Scientist: The target is DNA polymerase III subunit beta from an unclassified Limnohabitans, possibly just one domain of it: MIRSGRFERLRKFILASVQEQQSVPVAHVHQLDQATAQAVQQFRQRMEADFAAKALIVFGSRARGDHRPDSDADVAVLLEGPHQRFLDTKLKMSDAAFDVLLDTGINISPLPIWRDEWEHPEAYINPALLANIAREGIRV

The starting design is a 90-residue minibinder: SLYEKVARKRAKQFVRAAPRKKPEDLEKYIGAFVKFLLKEYEDMLGVPYDNKVLELIERVAEEVLDKLVGEKLYNKPHPAFVKVLKKLEK

The two are predicted to dock like this:
């Protein structure tokens, strides 16, 4: 099995960022505002009945800290189980996301990513998106 | 359609949440509701929304408002929805 060096570095960066965030939670709290963190925690709680997510990673403007108050909170949801239909999964996550929007005013935009996809980022349909998550993502 | 069923599900969620909201925030929450439905349409269908989708959302929202207020406001579009829809037309 031969992988591109850029995708191996990307995969390593994502995995290290997840592990580092778990090891240094105070630093990640400083990078993520309280309202976004609370909204994502509510989202996690609401979707637990349907999904056993390995990790939730905030990316995009709320991770960079340059968001507007009405910006979506982009959240990569790393899933362990067998690869499922993307739209069905996203719609089910959107059930929880809409309730969070109503409770908090923050729109969670979930992006399900399965184990085969984050283990093999070179085969992902949008590798630039995975690179953005690796560069700017904050595990919650 | 599947989208219409999903939109009506979101409307029921909104009705459930509305009593917990301050009346002065209603326009904000209606705006968030419409934006969520439009993004969900584009995610589901893979194409930009159009005026037909806006009309569907307006119908769904009027049914929600009928349930919330029980008034004859629904012979006219709710002012907050008119304001939000005008912003989206630009």
């Amino acid at each position: 099995m031969i992988r591109s060096g850029r995708f191996e570095r990307l995969r390593k960066f994502i995995l290290a960022s997840v592990q580092e965030q778990q090891s240094v939670p105070v630093a990640h709290v400083h990078q993520l505002d309280q309202a976004t963190a609370q909204a994502v925690q509510q989202f996690r709680q609401r979707m637990e009945a349907d999904f056993a997510a390995k990790a939730l990673i905030v990316f995009g403007s709320r991770a960079r800290g340059d968001h507007r108050p009405d910006s979506d909170a982009d959240v990569a949801v790393l899933l362990e189980g067998p690869h499922q239909r993307f739209l069905d999964t996203k719609l089910k996550m959107s059930d929880a996301a809409f309730d969070v929007l109503l409770d908090t005013g923050i729109n969670i935009s979930p992006l399900p990513i399965w184990r085969d996809e984050w283990e093999h980022p070179e085969a992902y349909i949008n590798p630039a998106l995975l690179a953005n998550i690796a560069r700017e993502g904050i595990r919650v | 359609s599947l989208y219409e069923k999903v939109a009506r599900k979101r409307a029921k969620q909104f009705v459930r949440a509305a009593p917990r909201k301050k009346p002065e925030d209603l326009e904000k929450y209606i705006g968030a509701f419409v934006k969520f439905l439009l993004k969900e349409y584009e995610d589901m269908l893979g194409v930009p929304y159009d005026n037909k989708v806006l009309e569907l959302i307006e119908r769904v929202a009027e049914e929600v408002l009928d349930k919330l207020v029980g008034e004859k406001l629904y012979n006219k579009p709710h002012p907050a929805f008119v304001k939000v829809l005008k912003k989206l037309e630009k």

How does it sit?

Colleague: Its first two helices lie against a helical stretch of the target. From helix 1, Lys9 and Arg10 form salt bridges with the target's Asp95, and Gln13 hydrogen-bonds to its Asp99. The binder's Phe14, Ala17, Ala32, Phe33 and Phe36 cover a hydrophobic patch made of the target's Phe98, Leu101 and Leu102. All structures and outcomes here are computed predictions, not measurements.

Scientist: Take leucine in place of the binder's Ala18, a helix 1 residue with no steady target contact. Does that variant hold on more tightly?

Colleague: Seemingly yes, by the prediction, and it becomes the incumbent, the best design so far and the base for further mutations. Leu18 makes no steady contact either, and the binder's Phe36 leaves the target's Ala97, so the contacts don't explain the gain.

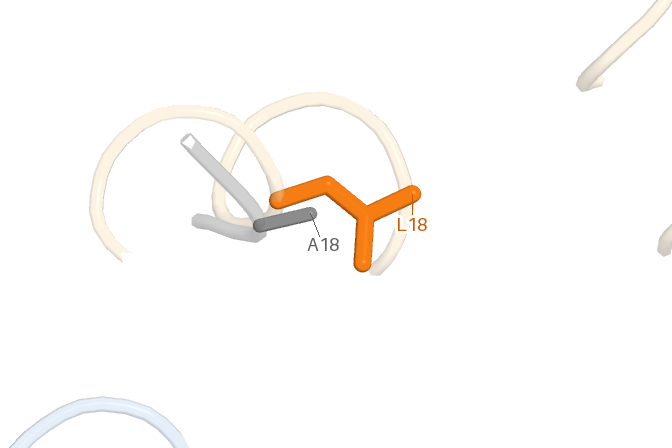
Leucine in place of binder Ala18, with no target residue near enough to draw; close-ups show old side chains gray, new ones orange and target residues blue. Throughout, dashed lines are the polar contacts of just the one model drawn; some don't hold up in repeat predictions, and the text doesn't count them.

Scientist: The binder's loop residue Lys21 hydrogen-bonds to the backbone of the target's Leu102. With leucine there, is affinity likely to rise or fall?

Colleague: Likely neither; predicted affinity holds, and the incumbent stays. Leu21 only grazes Leu102, while the binder's Tyr29 comes to rest against it. The hydrogen bond may be dispensable, or the new packing may compensate.

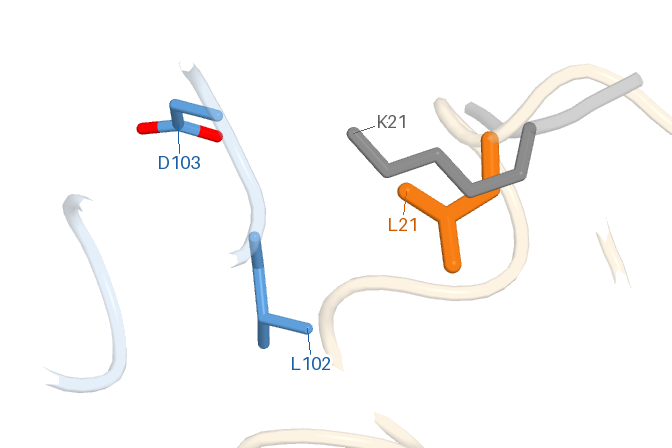
Leucine in place of binder Lys21, with target Leu102 and Asp103.

Scientist: Any binding benefit from glutamate in place of Val47, in a binder loop with no lasting hold on the target?

Colleague: No benefit or harm is predicted, so Val47 stays. The glutamate also stays clear of the target, which is probably why its charge matters little.

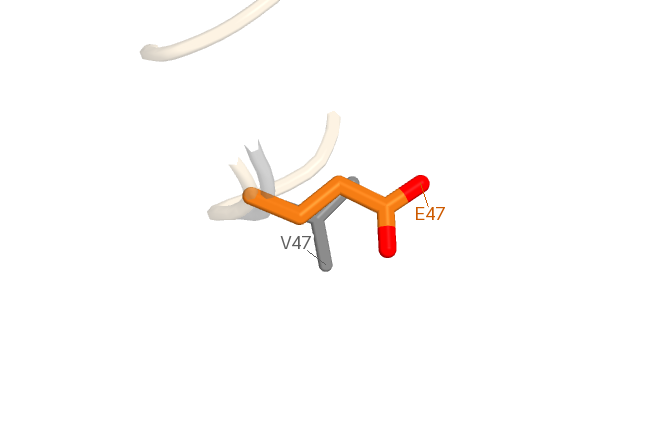
Glutamate in place of binder Val47, with no target residue close enough to show.

Scientist: Consider histidine in place of the binder's Lys9 and glutamine in place of its Lys21. Lys9 packs and pairs with the target's Asp95, and Lys21 bonds to its Leu102 backbone. Is the hold tighter?

Colleague: Seemingly not; the modelled grip loosens sharply. His9 offers Asp95 just a hydrogen bond, and Gln21 hardly reaches Leu102. Since leucine was tolerated at 21, I suspect the shorter, mostly uncharged histidine, but neither mutation is isolated.

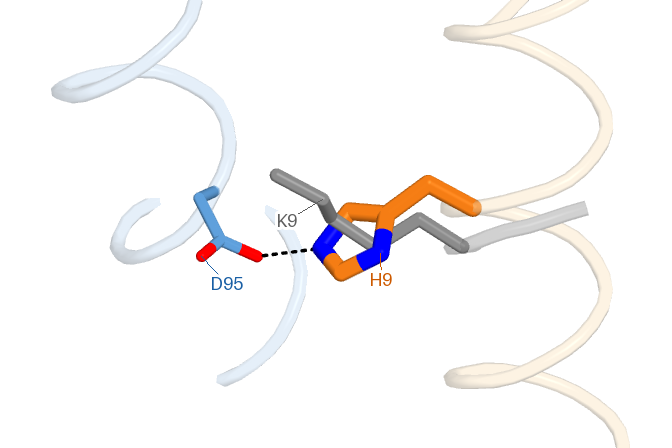
Histidine in place of binder Lys9, with target Asp95.

Scientist: The binder's Arg10 lies against the target's Ser94 and Phe98 while bridging to Asp95. Its Glu40, on helix 2, brushes the target's Leu91 and Ser94. Assess aspartate in place of Arg10 with lysine in place of Glu40.

Colleague: Likely to lose a great deal of affinity, and no reliable pose emerges. An aspartate facing Asp95 could replace attraction with repulsion, though Lys40 may contribute too.

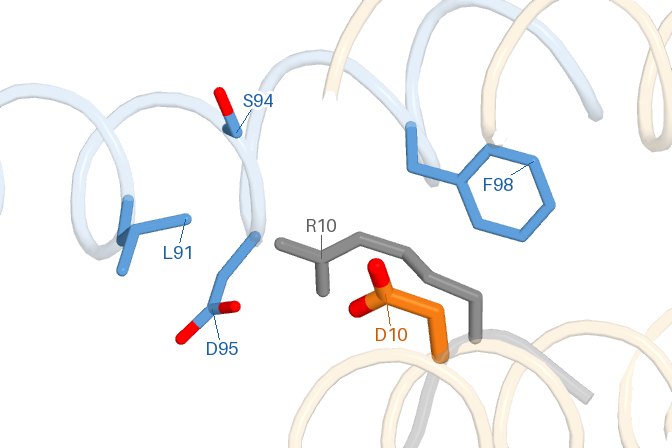
Aspartate in place of binder Arg10, overlaid on the earlier pose, with target Leu91, Ser94, Asp95 and Phe98.

Scientist: In the incumbent, Phe14 on helix 1 rests on the target's Phe98. Any benefit from alanine there?

Colleague: None; it's a severe predicted liability. Ala14 makes only glancing contact with the target's Phe98 and Leu102, and the pose shifts. The binder's Arg10 leaves the target's Ser94, and its Gln13 loses the Asp95 backbone. New salt bridges, from binder Lys35 and Asp43 to target Asp70 and Lys90, don't rescue it. A methyl group probably cannot fill the space that seats helix 1.

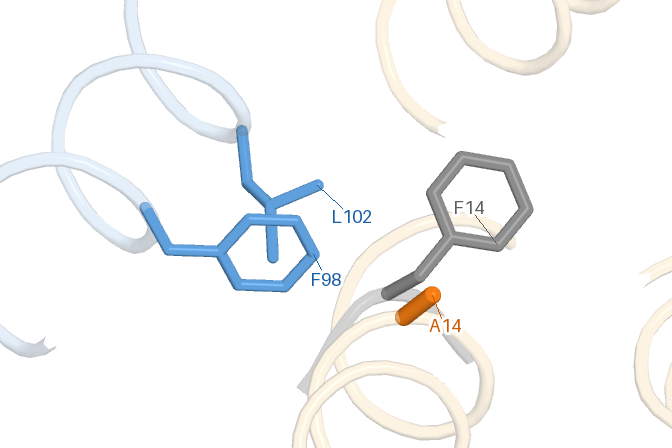
Alanine in place of binder Phe14, with the old binder overlaid on the new pose, beside target Phe98 and Leu102.

Scientist: What about isoleucine alone in place of the binder's Arg10, which touches the target's Ser94, Asp95 and Phe98? Does it grip better?

Colleague: Seemingly not; predicted binding is far weaker, with no trustworthy placement of the binder. Isoleucine is hydrophobic enough to suit Phe98, but it is shorter and cannot pair with Asp95. That suggests the site needs reach, charge or both.

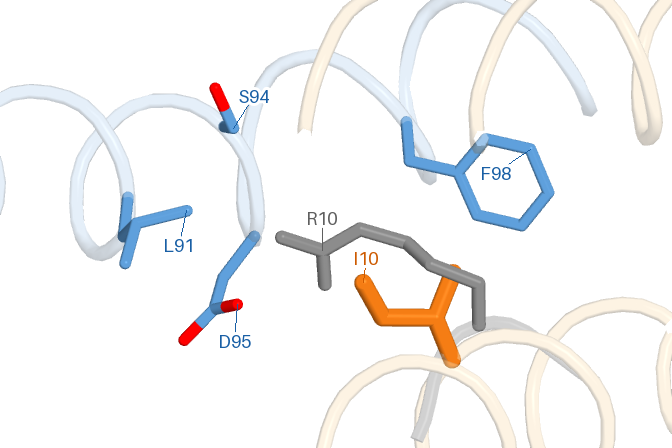
Isoleucine in place of binder Arg10, set on the earlier pose, with target Leu91, Ser94, Asp95 and Phe98.

Scientist: On binder helix 2, Phe33 contacts the target's Phe98, and Phe36 covers its Phe98, Leu101 and Asn107. Would tyrosine in place of Phe33, with leucine in place of Phe36, gain or lose affinity?

Colleague: It is expected to lose heavily, and its pose is uncertain. Tyrosine might push a hydroxyl into hydrophobic packing, and leucine covers less surface than a ring. I can't divide the blame.

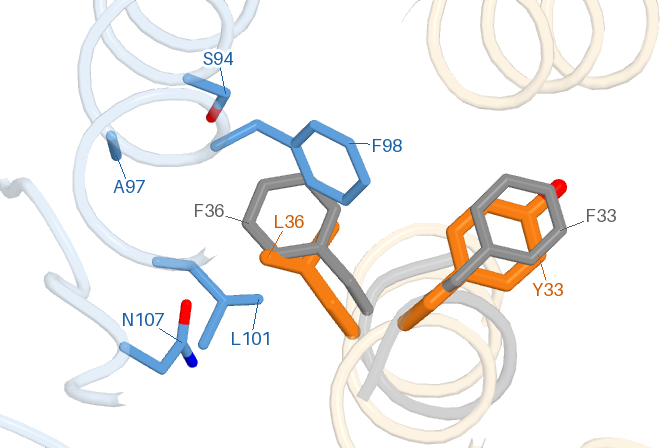
Leucine in place of binder Phe36 and tyrosine in place of Phe33, with target Ser94, Ala97, Phe98, Leu101 and Asn107.

Scientist: Any benefit from arginine in place of the binder's Glu40, which just skims the target's Leu91 and Ser94?

Colleague: No benefit, no harm in the prediction, so Glu40 stays. Arg40 packs against Leu91 and forms a salt bridge with the target's Asp95. The pose moves, bringing the binder's Tyr29 onto target Asp103, Thr104 and Gly105. Meanwhile binder Lys9 loses its Asp95 bridge, Arg10 its Ser94 contact and Gln13 its backbone bond. The gains and losses seem to cancel.

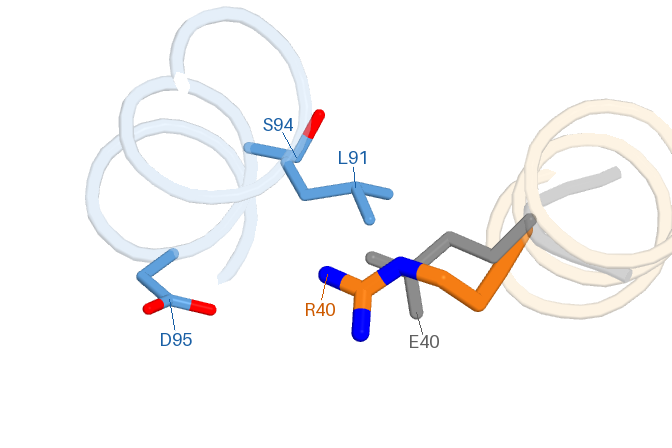
Arginine in place of binder Glu40, with target Leu91, Ser94 and Asp95.

Scientist: Take tyrosine in place of the binder's Leu2, which has no steady contact, and methionine in place of its Phe36, which meets the target's Phe98, Leu101 and Asn107. Is the hold firmer?

Colleague: Seemingly not; the computed grip is much looser. Tyr2 brushes the target's Asp88 and Leu91. Met36 keeps Phe98 but trades Leu101 and Asn107 for the target's Ser94 and Ala97. Either change could be responsible, and the contacts don't settle which.

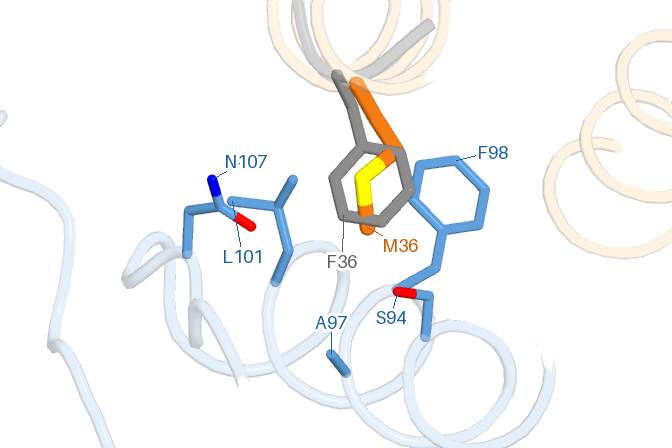
Methionine in place of binder Phe36, with target Ser94, Ala97, Phe98, Leu101 and Asn107.

Scientist: Assess serine in place of the binder's Arg10 with glycine in place of its Lys39. The arginine engages the target's Ser94, Asp95 and Phe98, and the lysine sits near a like charge, the target's Lys90.

Colleague: Likely a large loss of affinity, with no dependable pose. Any relief from repulsion is apparently outweighed. Serine lacks arginine's length and charge, and glycine may destabilize helix 2.

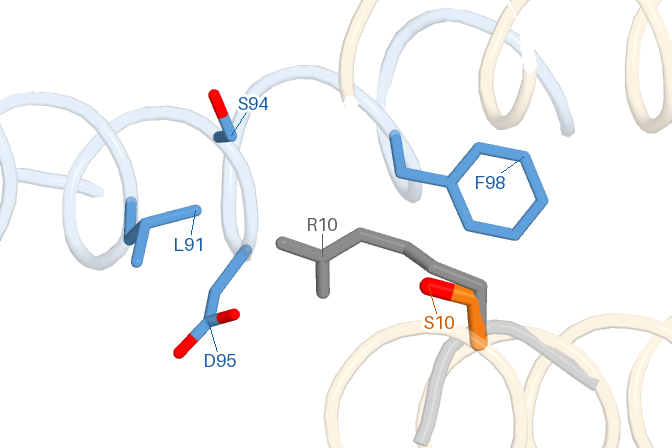
Serine in place of binder Arg10, laid over the earlier pose, with target Leu91, Ser94, Asp95 and Phe98.

Scientist: Any benefit from glutamate alone in place of the binder's Arg10, the partner of the target's Ser94, Asp95 and Phe98?

Colleague: None; it's a major predicted liability, and the binder finds no convincing position. Glutamate would put a negative charge beside Asp95. Since neutral isoleucine also fares badly, losing arginine probably matters beyond any repulsion.

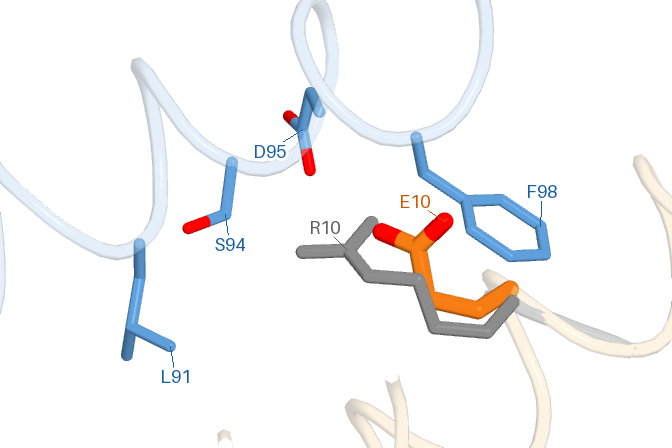
Glutamate in place of binder Arg10, superposed on the earlier pose, with target Leu91, Ser94, Asp95 and Phe98.

Scientist: On binder helix 2, Glu40 grazes the target's Leu91 and Ser94, and Asp43 leans on its Lys90. Does leucine in place of Glu40, with glutamate in place of Asp43, tighten the hold?

Colleague: Seemingly not; the modelled grip stays similar, and the incumbent stands. Leu40 scarcely meets Leu91, while the longer Glu43 forms a salt bridge with Lys90. The pose shifts, with the same Tyr29 gains and helix 1 losses in the binder as with Arg40, so this may be another even trade.

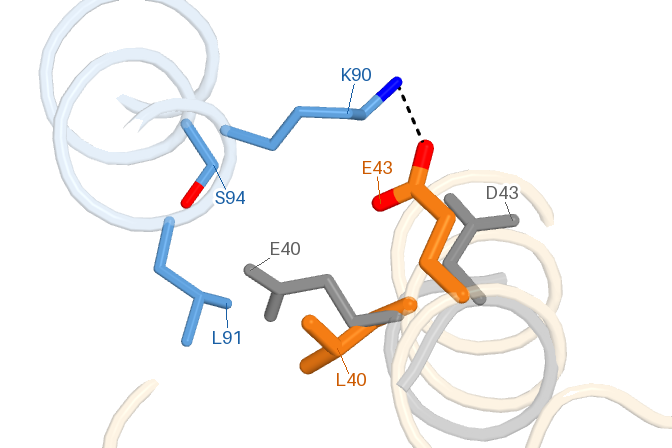
Glutamate in place of binder Asp43 and leucine in place of Glu40, with target Lys90, Leu91 and Ser94.

Scientist: And glutamine alone in place of the binder's Asp43, against the target's Lys90? Gain or loss?

Colleague: Likely neither; affinity probably holds, and Asp43 is kept. Gln43 is uncharged and makes only faint contact with Lys90, which suggests this edge of the interface contributes little.

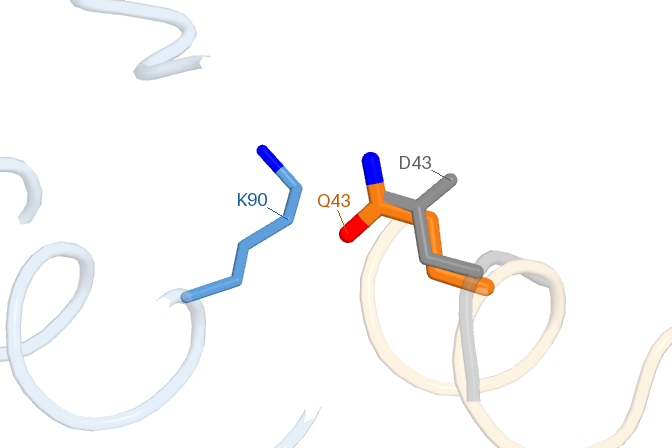
Glutamine in place of binder Asp43, with target Lys90.

Scientist: Any benefit from asparagine in place of the binder's Arg20 with glutamine in place of its Phe36? Arg20, on helix 1, has no steady contact, while Phe36 spans the target's Phe98, Leu101 and Asn107.

Colleague: Neither benefit nor harm is predicted, so neither is kept. Asn20 stays off the target, Gln36 retains only Phe98, and the binder's Tyr29 picks up the target's Leu102. So position 36 need not be aromatic, at least in this pairing. That cautions against blaming it alone for the losses with leucine or methionine.

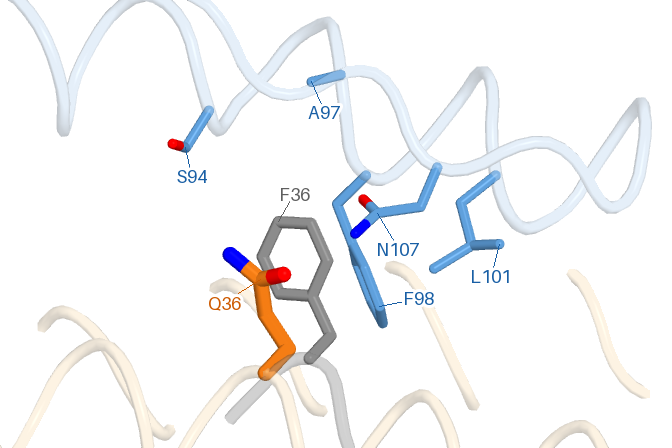
Glutamine in place of binder Phe36, with target Ser94, Ala97, Phe98, Leu101 and Asn107.

Scientist: Consider isoleucine in place of the binder's Ala32, which sits on the target's Leu101 from helix 2, and glutamate in place of its Lys72, a loop residue without steady contact. Does this variant hold on more tightly?

Colleague: Seemingly yes; predicted binding improves, and both mutations join Leu18 in the new incumbent. Ile32 still meets Leu101, plausibly burying more hydrophobic surface. Glu72 has no steady contact, but an indirect effect is possible, so the credit belongs to the pair.

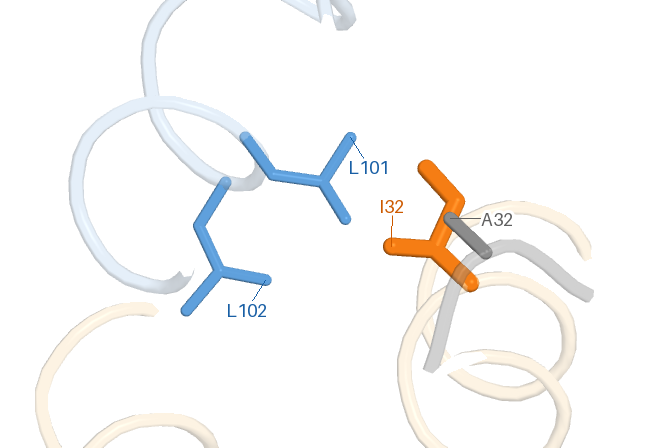
Isoleucine in place of binder Ala32, with target Leu101 and Leu102.

Scientist: The binder's Arg10 now also bonds to the target's Leu91 backbone, besides touching Ser94, Asp95 and Phe98. Assess tyrosine in its place, with glutamate in place of Lys52, on binder helix 3 and without steady contact.

Colleague: Likely to lose much affinity, so the incumbent stays. Tyr10 keeps the packing and hydrogen-bonds to Asp95, but lacks the salt bridge and the Leu91 bond. The binder's Gln13 loses its bonds to target Asp95 and Asp99, and new polar contacts from binder Lys35 and Glu40 don't compensate. Glu52 stays off the target. Bulk and hydrogen bonding probably cannot replace arginine's charge, though tyrosine isn't isolated here.

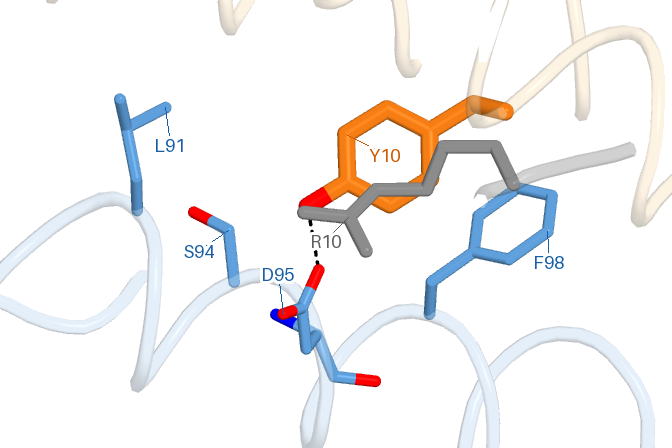
Tyrosine in place of binder Arg10, with target Leu91, Ser94, Asp95 and Phe98.

Scientist: Which design comes out best overall?

Colleague: The one carrying Leu18, Ile32 and Glu72, predicted to bind far better than the start, with a confidently modelled interface: SLYEKVARKRAKQFVRALPRKKPEDLEKYIGIFVKFLLKEYEDMLGVPYDNKVLELIERVAEEVLDKLVGEELYNKPHPAFVKVLKKLEK

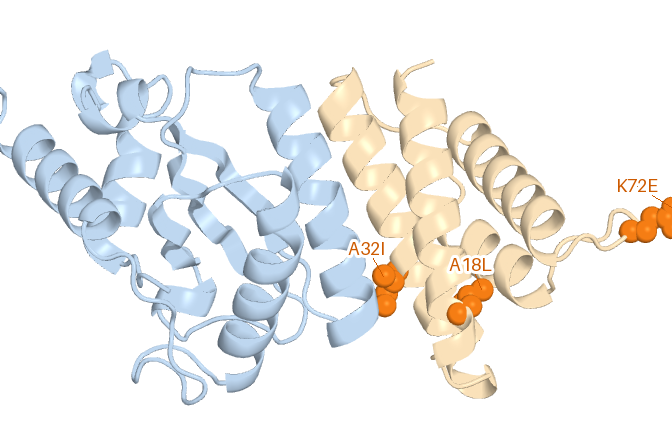
The final complex, target pale blue and binder pale orange, with side chains that differ from the start as orange spheres.

Scientist: So what does this target want from a binder?

Colleague: The predictions favor positive charge at its Asp95 and hydrophobic cover over its Phe98, Leu101 and Leu102. Binder Arg10 supplies both charge and packing, and every variant replacing it fares far worse. Position 14 appears to need a large hydrophobic side chain such as phenylalanine. Lys9, Gln13 and Phe33 look worth keeping on less direct evidence, and phenylalanine is a sound default at 36, though glutamine is tolerated in one pairing. Leucine is favored at 18, and isoleucine at 32 together with Glu72.

Binder positions 21, 40, 43 and 47 accept some changes without predicted gain, and a new salt bridge need not help when helix 1 loses contacts. Above all, the predictions favor avoiding acidic or uncharged residues at binder position 10 and a small side chain at 14.